How does a small helical protein hold on to a surface built largely from short side chains? The site on the ATP-dependent Clp protease adapter protein ClpS from Paracoccaceae is mostly helical, and it mixes alanines and glycines with a few larger hydrophobic and polar groups. A binder must cover the greasy parts without stranding the polar ones away from water.

The target sequence is: MSEKVVLLPKTATRSAPARPALHRVLLVNDDFTPRDFVVTVLGAVFRMGPERARGVMLTAHRRGCCVVAVFTREVAETKAGQATAMGTRAGYPLRFTTEPEC

The starting binder, 83 residues long, is: GEEELERALETFMRAPVGEAIKAAYDLEQALLAVLKEPRLREAATEDFFDLLLEIVSDPTPEALKRAQERHRRKVRRYMAAIQ

Predicted complex (target, then binder):
């Protein structure tokens, strides 16, 4: 199943047809995971090019976290889990979290 | 060089589930140190990403052994291609 990102405008107060709940995946900054390893994980899990990955890391460093991608809930949770597990199993405190887009 | 690559490959092949990600990462660095052709480097990187996803998605020793054997064959093909 390919990854799909669907961005829809919110309706203010009216019930609308059901839409997939979108969740953002966030890279949480840490001072211990090597930068090249973070770039590797971003490439492997999110297919992010190295220049964009470095930008994401700079933003996470400056602001504490950075949005990496937006997916449906199940996809976001799976990818955040895979990325975090790559770090944990390599001995690093690398962490990716999810939250609702809205 | 090639000596470091052979050692990294042996380390990766012997790695248990809990050490496989780090060993795969070290193997990739050793491989890229000897691969100079951009197309080969790109292919090796794609294979490495696939390996990491495979290892993290099924953390069983049996799945790891299959992944290790498959990846070793890919690494050997890269080594042969630089002759």
């Amino acid at each position: 199943m390919s990854e799909k990102v669907v961005l829809l405008p919110k309706t203010a107060t009216r019930s609308a047809p059901a839409r997939p709940a979108l969740h953002r995946v966030l890279l949480v900054n840490d001072d211990f995971t090597p930068r090249d390893f973070v770039v590797t994980v971003l490439g492997a899990v999110f297919r992010m090019g190295p220049e964009r990955a470095r930008g994401v890391m700079l933003t996470a460093h400056r602001r504490g976290c950075c949005v990496v991608a937006v997916f449906t809930r199940e996809v976001a949770e799976t990818k955040a889990g895979q990325a975090t597990a790559m770090g944990t199993r390599a001995g690093y405190p690398l962490r990716f979290t999810t939250e609702p887009e809205c | 060089g090639e000596e470091e690559l052979e050692r990294a490959l042996e380390t990766f092949m012997r790695a248990p589930v809990g050490e496989a990600i780090k060993a795969a990462y070290d193997l990739e660095q050793a491989l890229l140190a000897v691969l100079k052709e951009p197309r080969l480097r790109e292919a090796a990187t794609e294979d490495f990403f696939d390996l990491l996803l495979e290892i993290v998605s099924d953390p069983t020793p049996e799945a790891l052994k299959r992944a290790q054997e498959r990846h070793r064959r890919k690494v050997r093909r890269y080594m042969a291609a630089i002759q």

Every structure here is a computed model, and every effect on binding is inferred from those models rather than measured. Each step mutates the binder and is compared with the parent sequence, the best design up to that point.

## Serine at 21

What does serine in place of Ile21 do? Predicted affinity falls sharply. From the binder's second helix, isoleucine rests against target Phe37 and Arg89, whereas the serine variant cannot be placed reliably. A small hydroxyl-bearing side chain probably leaves too much of the aromatic ring uncovered. Ile21 stays.

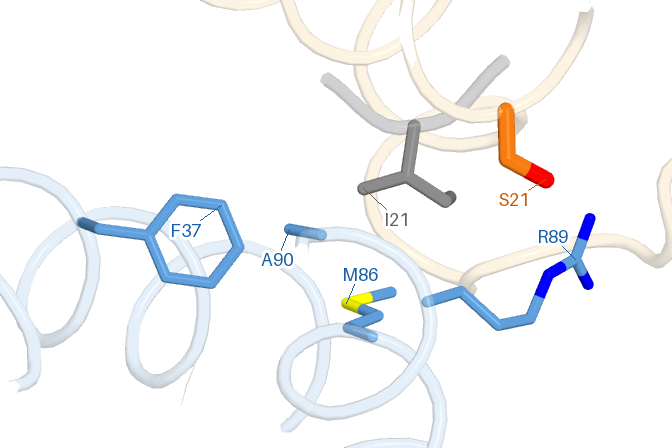
Serine in place of Ile21, laid onto the parent's pose near target Phe37 and Arg89, with the old side chain gray, the new one orange and target residues blue. Each close-up shows one of several predicted models, with close polar atoms joined by dashes; the text follows the consensus of the predictions, so the two can differ.

## Leucine at 21, tryptophan at 55

How about leucine in place of Ile21, together with tryptophan in place of Ile55 in the third helix? Predicted affinity falls. Leucine keeps target Phe37 but loses Arg89, and tryptophan only grazes Arg89, to which Ile55 made a backbone hydrogen bond.

The binder's Val56 and Pro59 pick up contacts with that arginine, but its Val17 loses a backbone hydrogen bond there, and its Tyr25 leaves target Phe37 and Thr40. The interface seems to shift, though neither mutation can be blamed alone. Both are dropped.

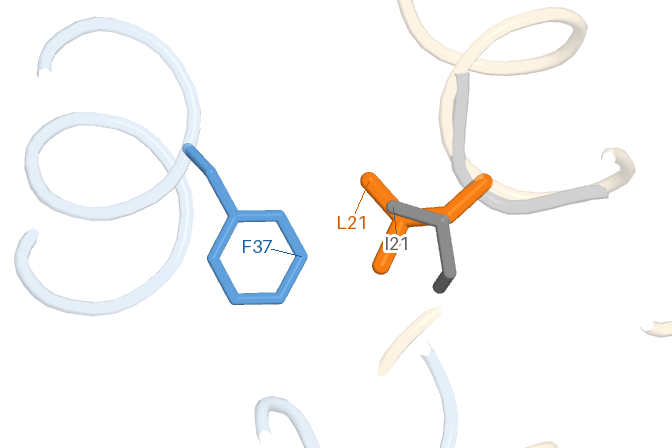
Leucine in place of Ile21 beside target Phe37, with the old binder laid onto the new pose.

## Threonine at 48

What follows from threonine in place of Phe48? There is a large fall in predicted affinity. The phenylalanine, in the third helix, lies against target Thr40; with threonine, no trustworthy pose emerges. The shorter, more polar side chain presumably cannot supply the ring's reach and surface, and Phe48 remains.

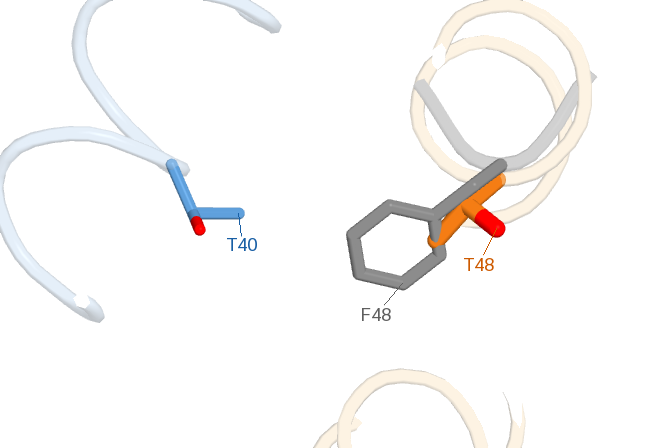
Threonine in place of Phe48, laid onto the parent's pose near target Thr40.

## Arginine at 22, phenylalanine at 25

What if the second helix takes arginine in place of Lys22 and phenylalanine in place of Tyr25? Predicted affinity rises. Lysine only brushes target Ala90 and Tyr92, while arginine packs against both and hydrogen-bonds to the Ala90 backbone. Its flat guanidinium group is well suited to donating such a bond.

Phenylalanine keeps the tyrosine's contacts with target Phe37 and Thr40 and adds Asp36, although the binder's Leu53 slips off target Val45. The credit cannot be divided between the two mutations, and both enter the parent sequence.

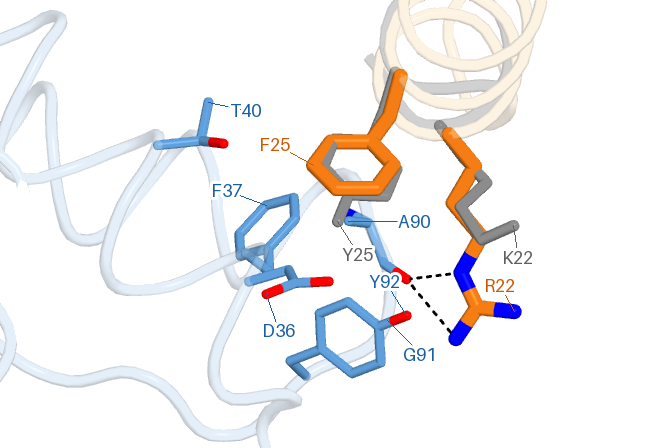
Arginine in place of Lys22 and phenylalanine in place of Tyr25, with target Phe37, Thr40, Ala90 and Tyr92.

## Tryptophan at 53

How does the binder fare with tryptophan in place of Leu53? Predicted affinity falls steeply. Leucine reaches from the third helix to target Met86, but the tryptophan variant's position is uncertain. A rigid double ring may be too bulky for this spot, so leucine is kept.

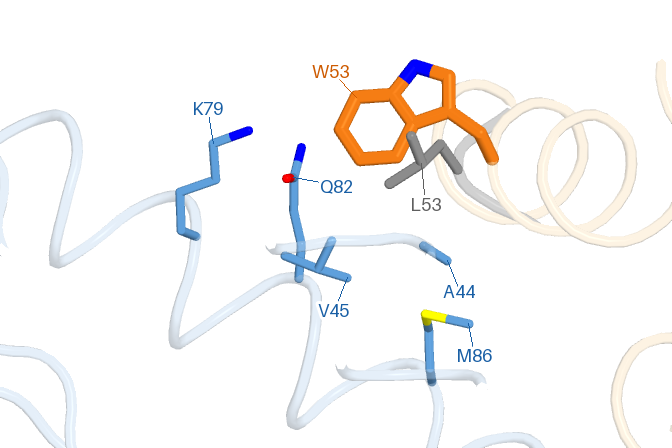
Tryptophan in place of Leu53, near target Val45, Gln82 and Met86.

## Glutamate at 22

What comes of glutamate in place of Arg22? Predicted affinity falls a long way. Arginine hydrogen-bonds to the backbone of target Ala90 and leans on Tyr92, and without it the model finds no convincing arrangement. Glutamate is shorter and negatively charged, with no hydrogen to offer a backbone carbonyl, which may explain the loss. Arg22 stays.

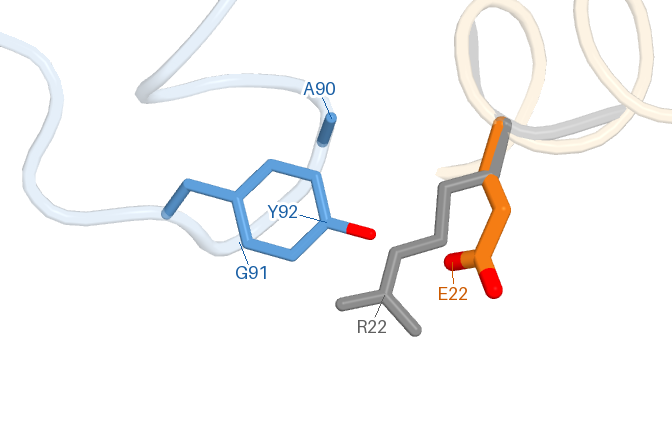
Glutamate in place of Arg22, laid onto the parent's pose near target Ala90 and Tyr92.

## Histidine at 18

Does histidine in place of Gly18, in a binder loop, make a difference? Predicted affinity is essentially unchanged. Both residues only skim target Arg89, and the neighboring binder Val17 loses its backbone hydrogen bond to that arginine. The new ring appears to add little, and the parent sequence keeps glycine.

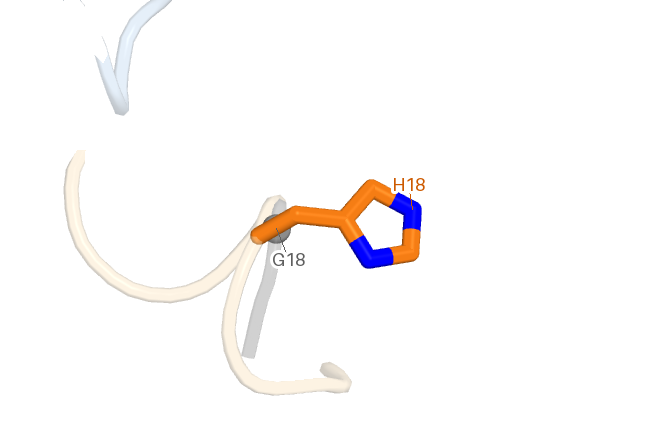
Histidine in place of Gly18, with no target residue close enough to draw.

## Glycine at 25, serine at 49

What happens with glycine in place of Phe25 and serine in place of Phe49? The fall in predicted affinity is large. In the parent, Phe25 covers target Asp36, Phe37 and Thr40, while Phe49 reaches Gly43 and Ala44 from the third helix. The variant has no dependable pose. Removing two rings strips away much nonpolar surface, and glycine may also loosen its helix, but the effects cannot be separated. Neither mutation is retained.

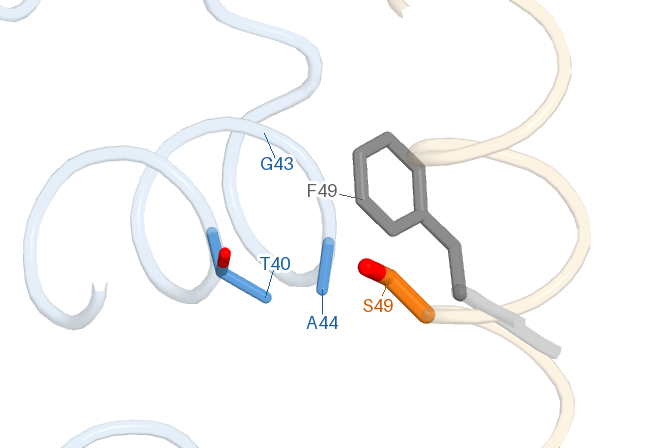
Serine in place of Phe49, near target Thr40, Gly43 and Ala44.

## Valine at 52

What is the effect of valine in place of Leu52? Predicted affinity falls markedly. Leucine, in the third helix, presses against target Met86, whereas the valine variant does not settle into a credible complex. Valine is one carbon smaller and branches next to the backbone, and either difference could spoil the fit. Leu52 remains.

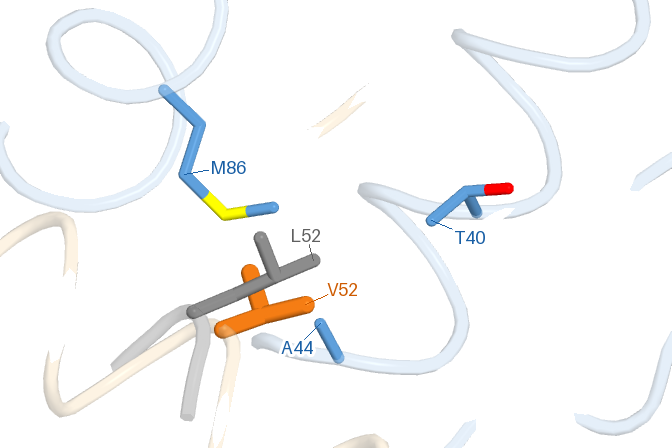
Valine in place of Leu52, near target Thr40, Ala44 and Met86.

## Arginine at 29

And arginine in place of Gln29, in the second helix? Predicted affinity rises. Neither side chain touches the target consistently, and the only contact change is that the binder's Phe25 lets go of target Asp36. The contacts do not explain this gain, but Arg29 joins the parent sequence.

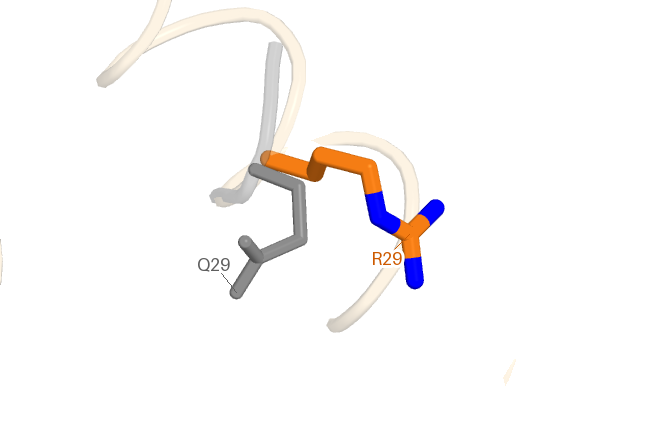
Arginine in place of Gln29, with no target residue close enough to draw.

## Phenylalanine at 18

What does phenylalanine in place of Gly18 bring? It brings a steep fall in predicted affinity. Glycine makes only glancing contact with target Arg89, yet the variant cannot be positioned with confidence. Since histidine is tolerated, this loop does not strictly need glycine; perhaps a somewhat larger, wholly nonpolar ring disturbs it. Gly18 is kept.

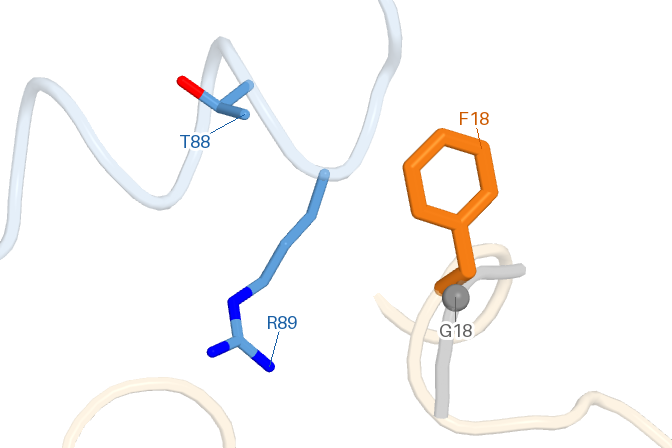
Phenylalanine in place of Gly18, near target Thr88 and Arg89.

## Valine at 22

Where does valine in place of Arg22 lead? Predicted affinity falls heavily. Valine still touches target Ala90, but arginine's hydrogen bond to that backbone and its packing on Tyr92 are gone, and the binder's Ile21 loses target Phe37. Taken with the glutamate result, this suggests that the position needs length and a hydrogen-bond donor. Arginine is retained.

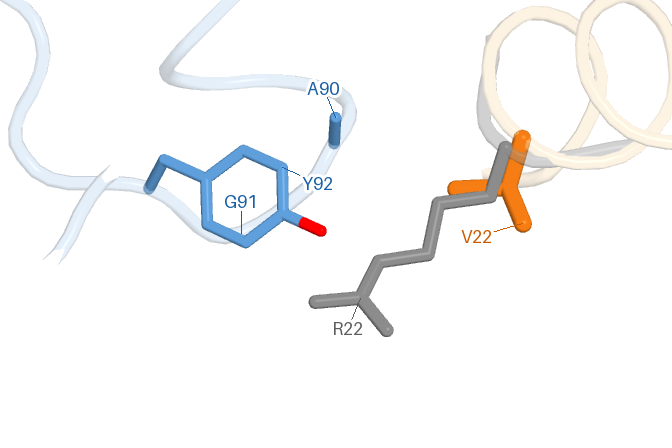
Valine in place of Arg22, near target Ala90, Gly91 and Tyr92.

## Isoleucine at 52

How does isoleucine in place of Leu52 compare? Predicted affinity falls far below the parent's. Leucine meets target Met86, while its isomer yields no reliable complex. Size cannot be the whole story, because the two have the same atoms. Isoleucine and valine both branch at the first side-chain carbon, so shape is the likelier problem. Leucine stays.

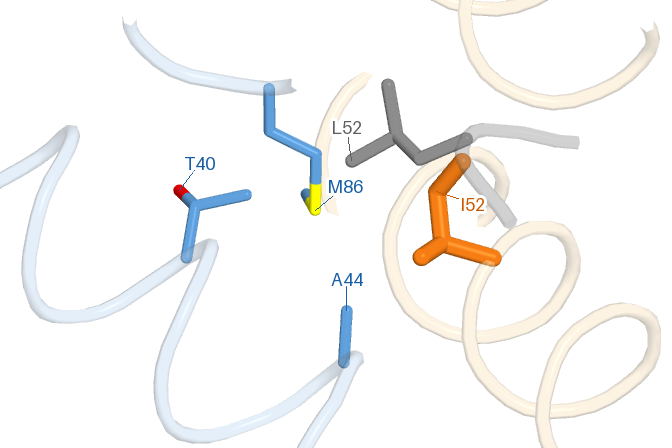
Isoleucine in place of Leu52, near target Thr40, Ala44 and Met86.

## Histidine at 48, asparagine at 49

What about histidine in place of Phe48 with asparagine in place of Phe49? Predicted affinity falls. Histidine scarcely reaches target Thr40, where Phe48 packs. In the current parent, Phe49 spans target Thr40, Gly43 and Ala44, and asparagine keeps only Ala44.

Elsewhere, binder Asp50 gains a salt bridge to target Arg47, and binder Ile21 and Phe25 gain target Met86 and Asp36, respectively. These additions apparently do not make up for the lost aromatic packing, and the pair is set aside.

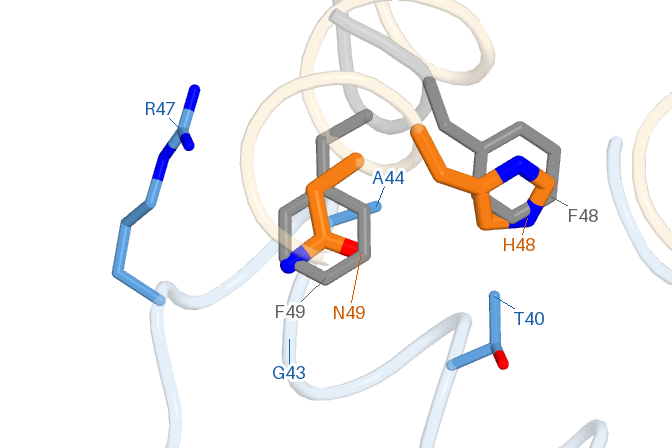
Histidine in place of Phe48 and asparagine in place of Phe49, near target Thr40, Gly43, Ala44 and Arg47.

## Tyrosine at 56

What results from tyrosine in place of Val56? Predicted affinity falls sharply. Valine, in the third helix, nestles against target Gln82, Ala85 and Met86, but the tyrosine variant's placement is doubtful. A long ring probably cannot fit where a compact side chain already meets the surface. Val56 remains.

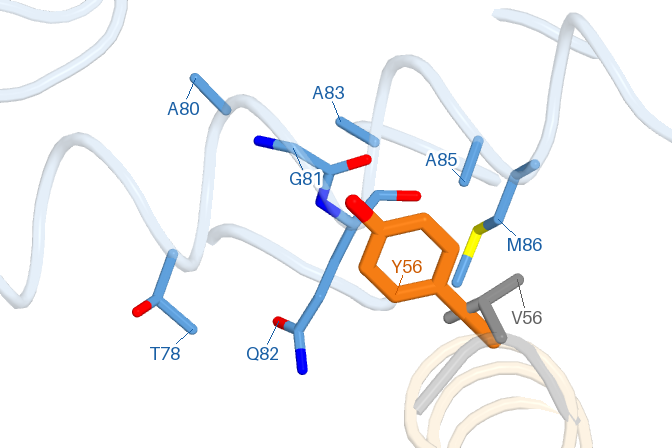
Tyrosine in place of Val56, laid onto the parent's pose near target Gln82, Ala85 and Met86.

## Tyrosine at 49

What does tyrosine in place of Phe49 change? Predicted affinity rises. Both rings lie across target Thr40, Gly43 and Ala44, where small side chains leave room for a flat aromatic face. The added hydroxyl has no evident partner, so the contacts leave the gain unexplained. Tyr49 is carried forward.

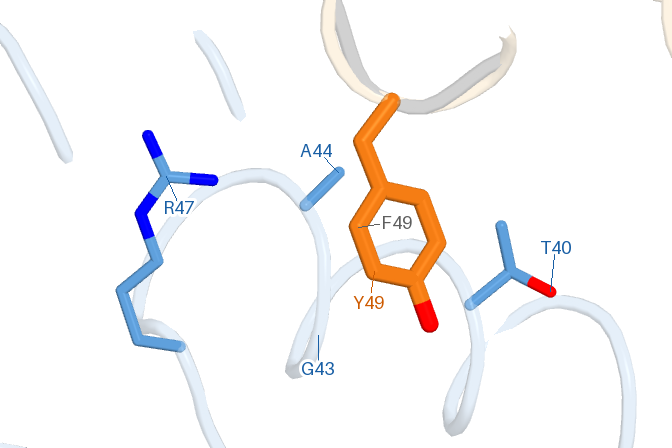
Tyrosine in place of Phe49, near target Thr40, Gly43, Ala44 and Arg47.

## What the target asks of a binder

The best design carries Arg22, Phe25, Arg29 and Tyr49. Its predicted affinity is far above that of the start, and its interface is modelled with confidence.

Its sequence is: GEEELERALETFMRAPVGEAIRAAFDLERALLAVLKEPRLREAATEDFYDLLLEIVSDPTPEALKRAQERHRRKVRRYMAAIQ

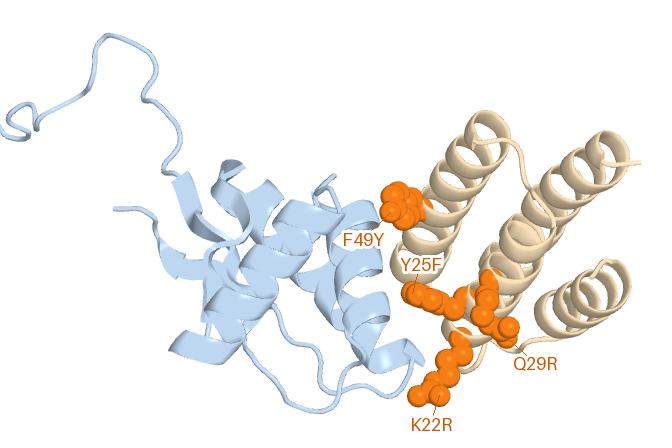
The final complex, with the target pale blue, the binder pale orange and side chains that differ from the start as orange spheres.

So what do the predictions favor? On the binder's second helix, they favor hydrophobic Ile21 and aromatic Phe25 against target Phe37, with Arg22 long enough to reach Tyr92 and hydrogen-bond to the Ala90 backbone. Arg29 helps without a steady contact.

On the third helix, they favor the rings of Phe48 and Tyr49 over the target patch formed by Thr40, Gly43 and Ala44, and the aliphatic Leu52, Leu53 and Val56 around target Met86. The binder's Ile55 backbone and Ser57 add hydrogen bonds to target Arg89 and Gln82, respectively, though neither residue is varied alone.

They disfavor small or polar replacements for Ile21 and the interface rings, a short or acidic residue at 22, branching beside the backbone at 52, bulky aromatics at 53 and 56, and phenylalanine at loop position 18.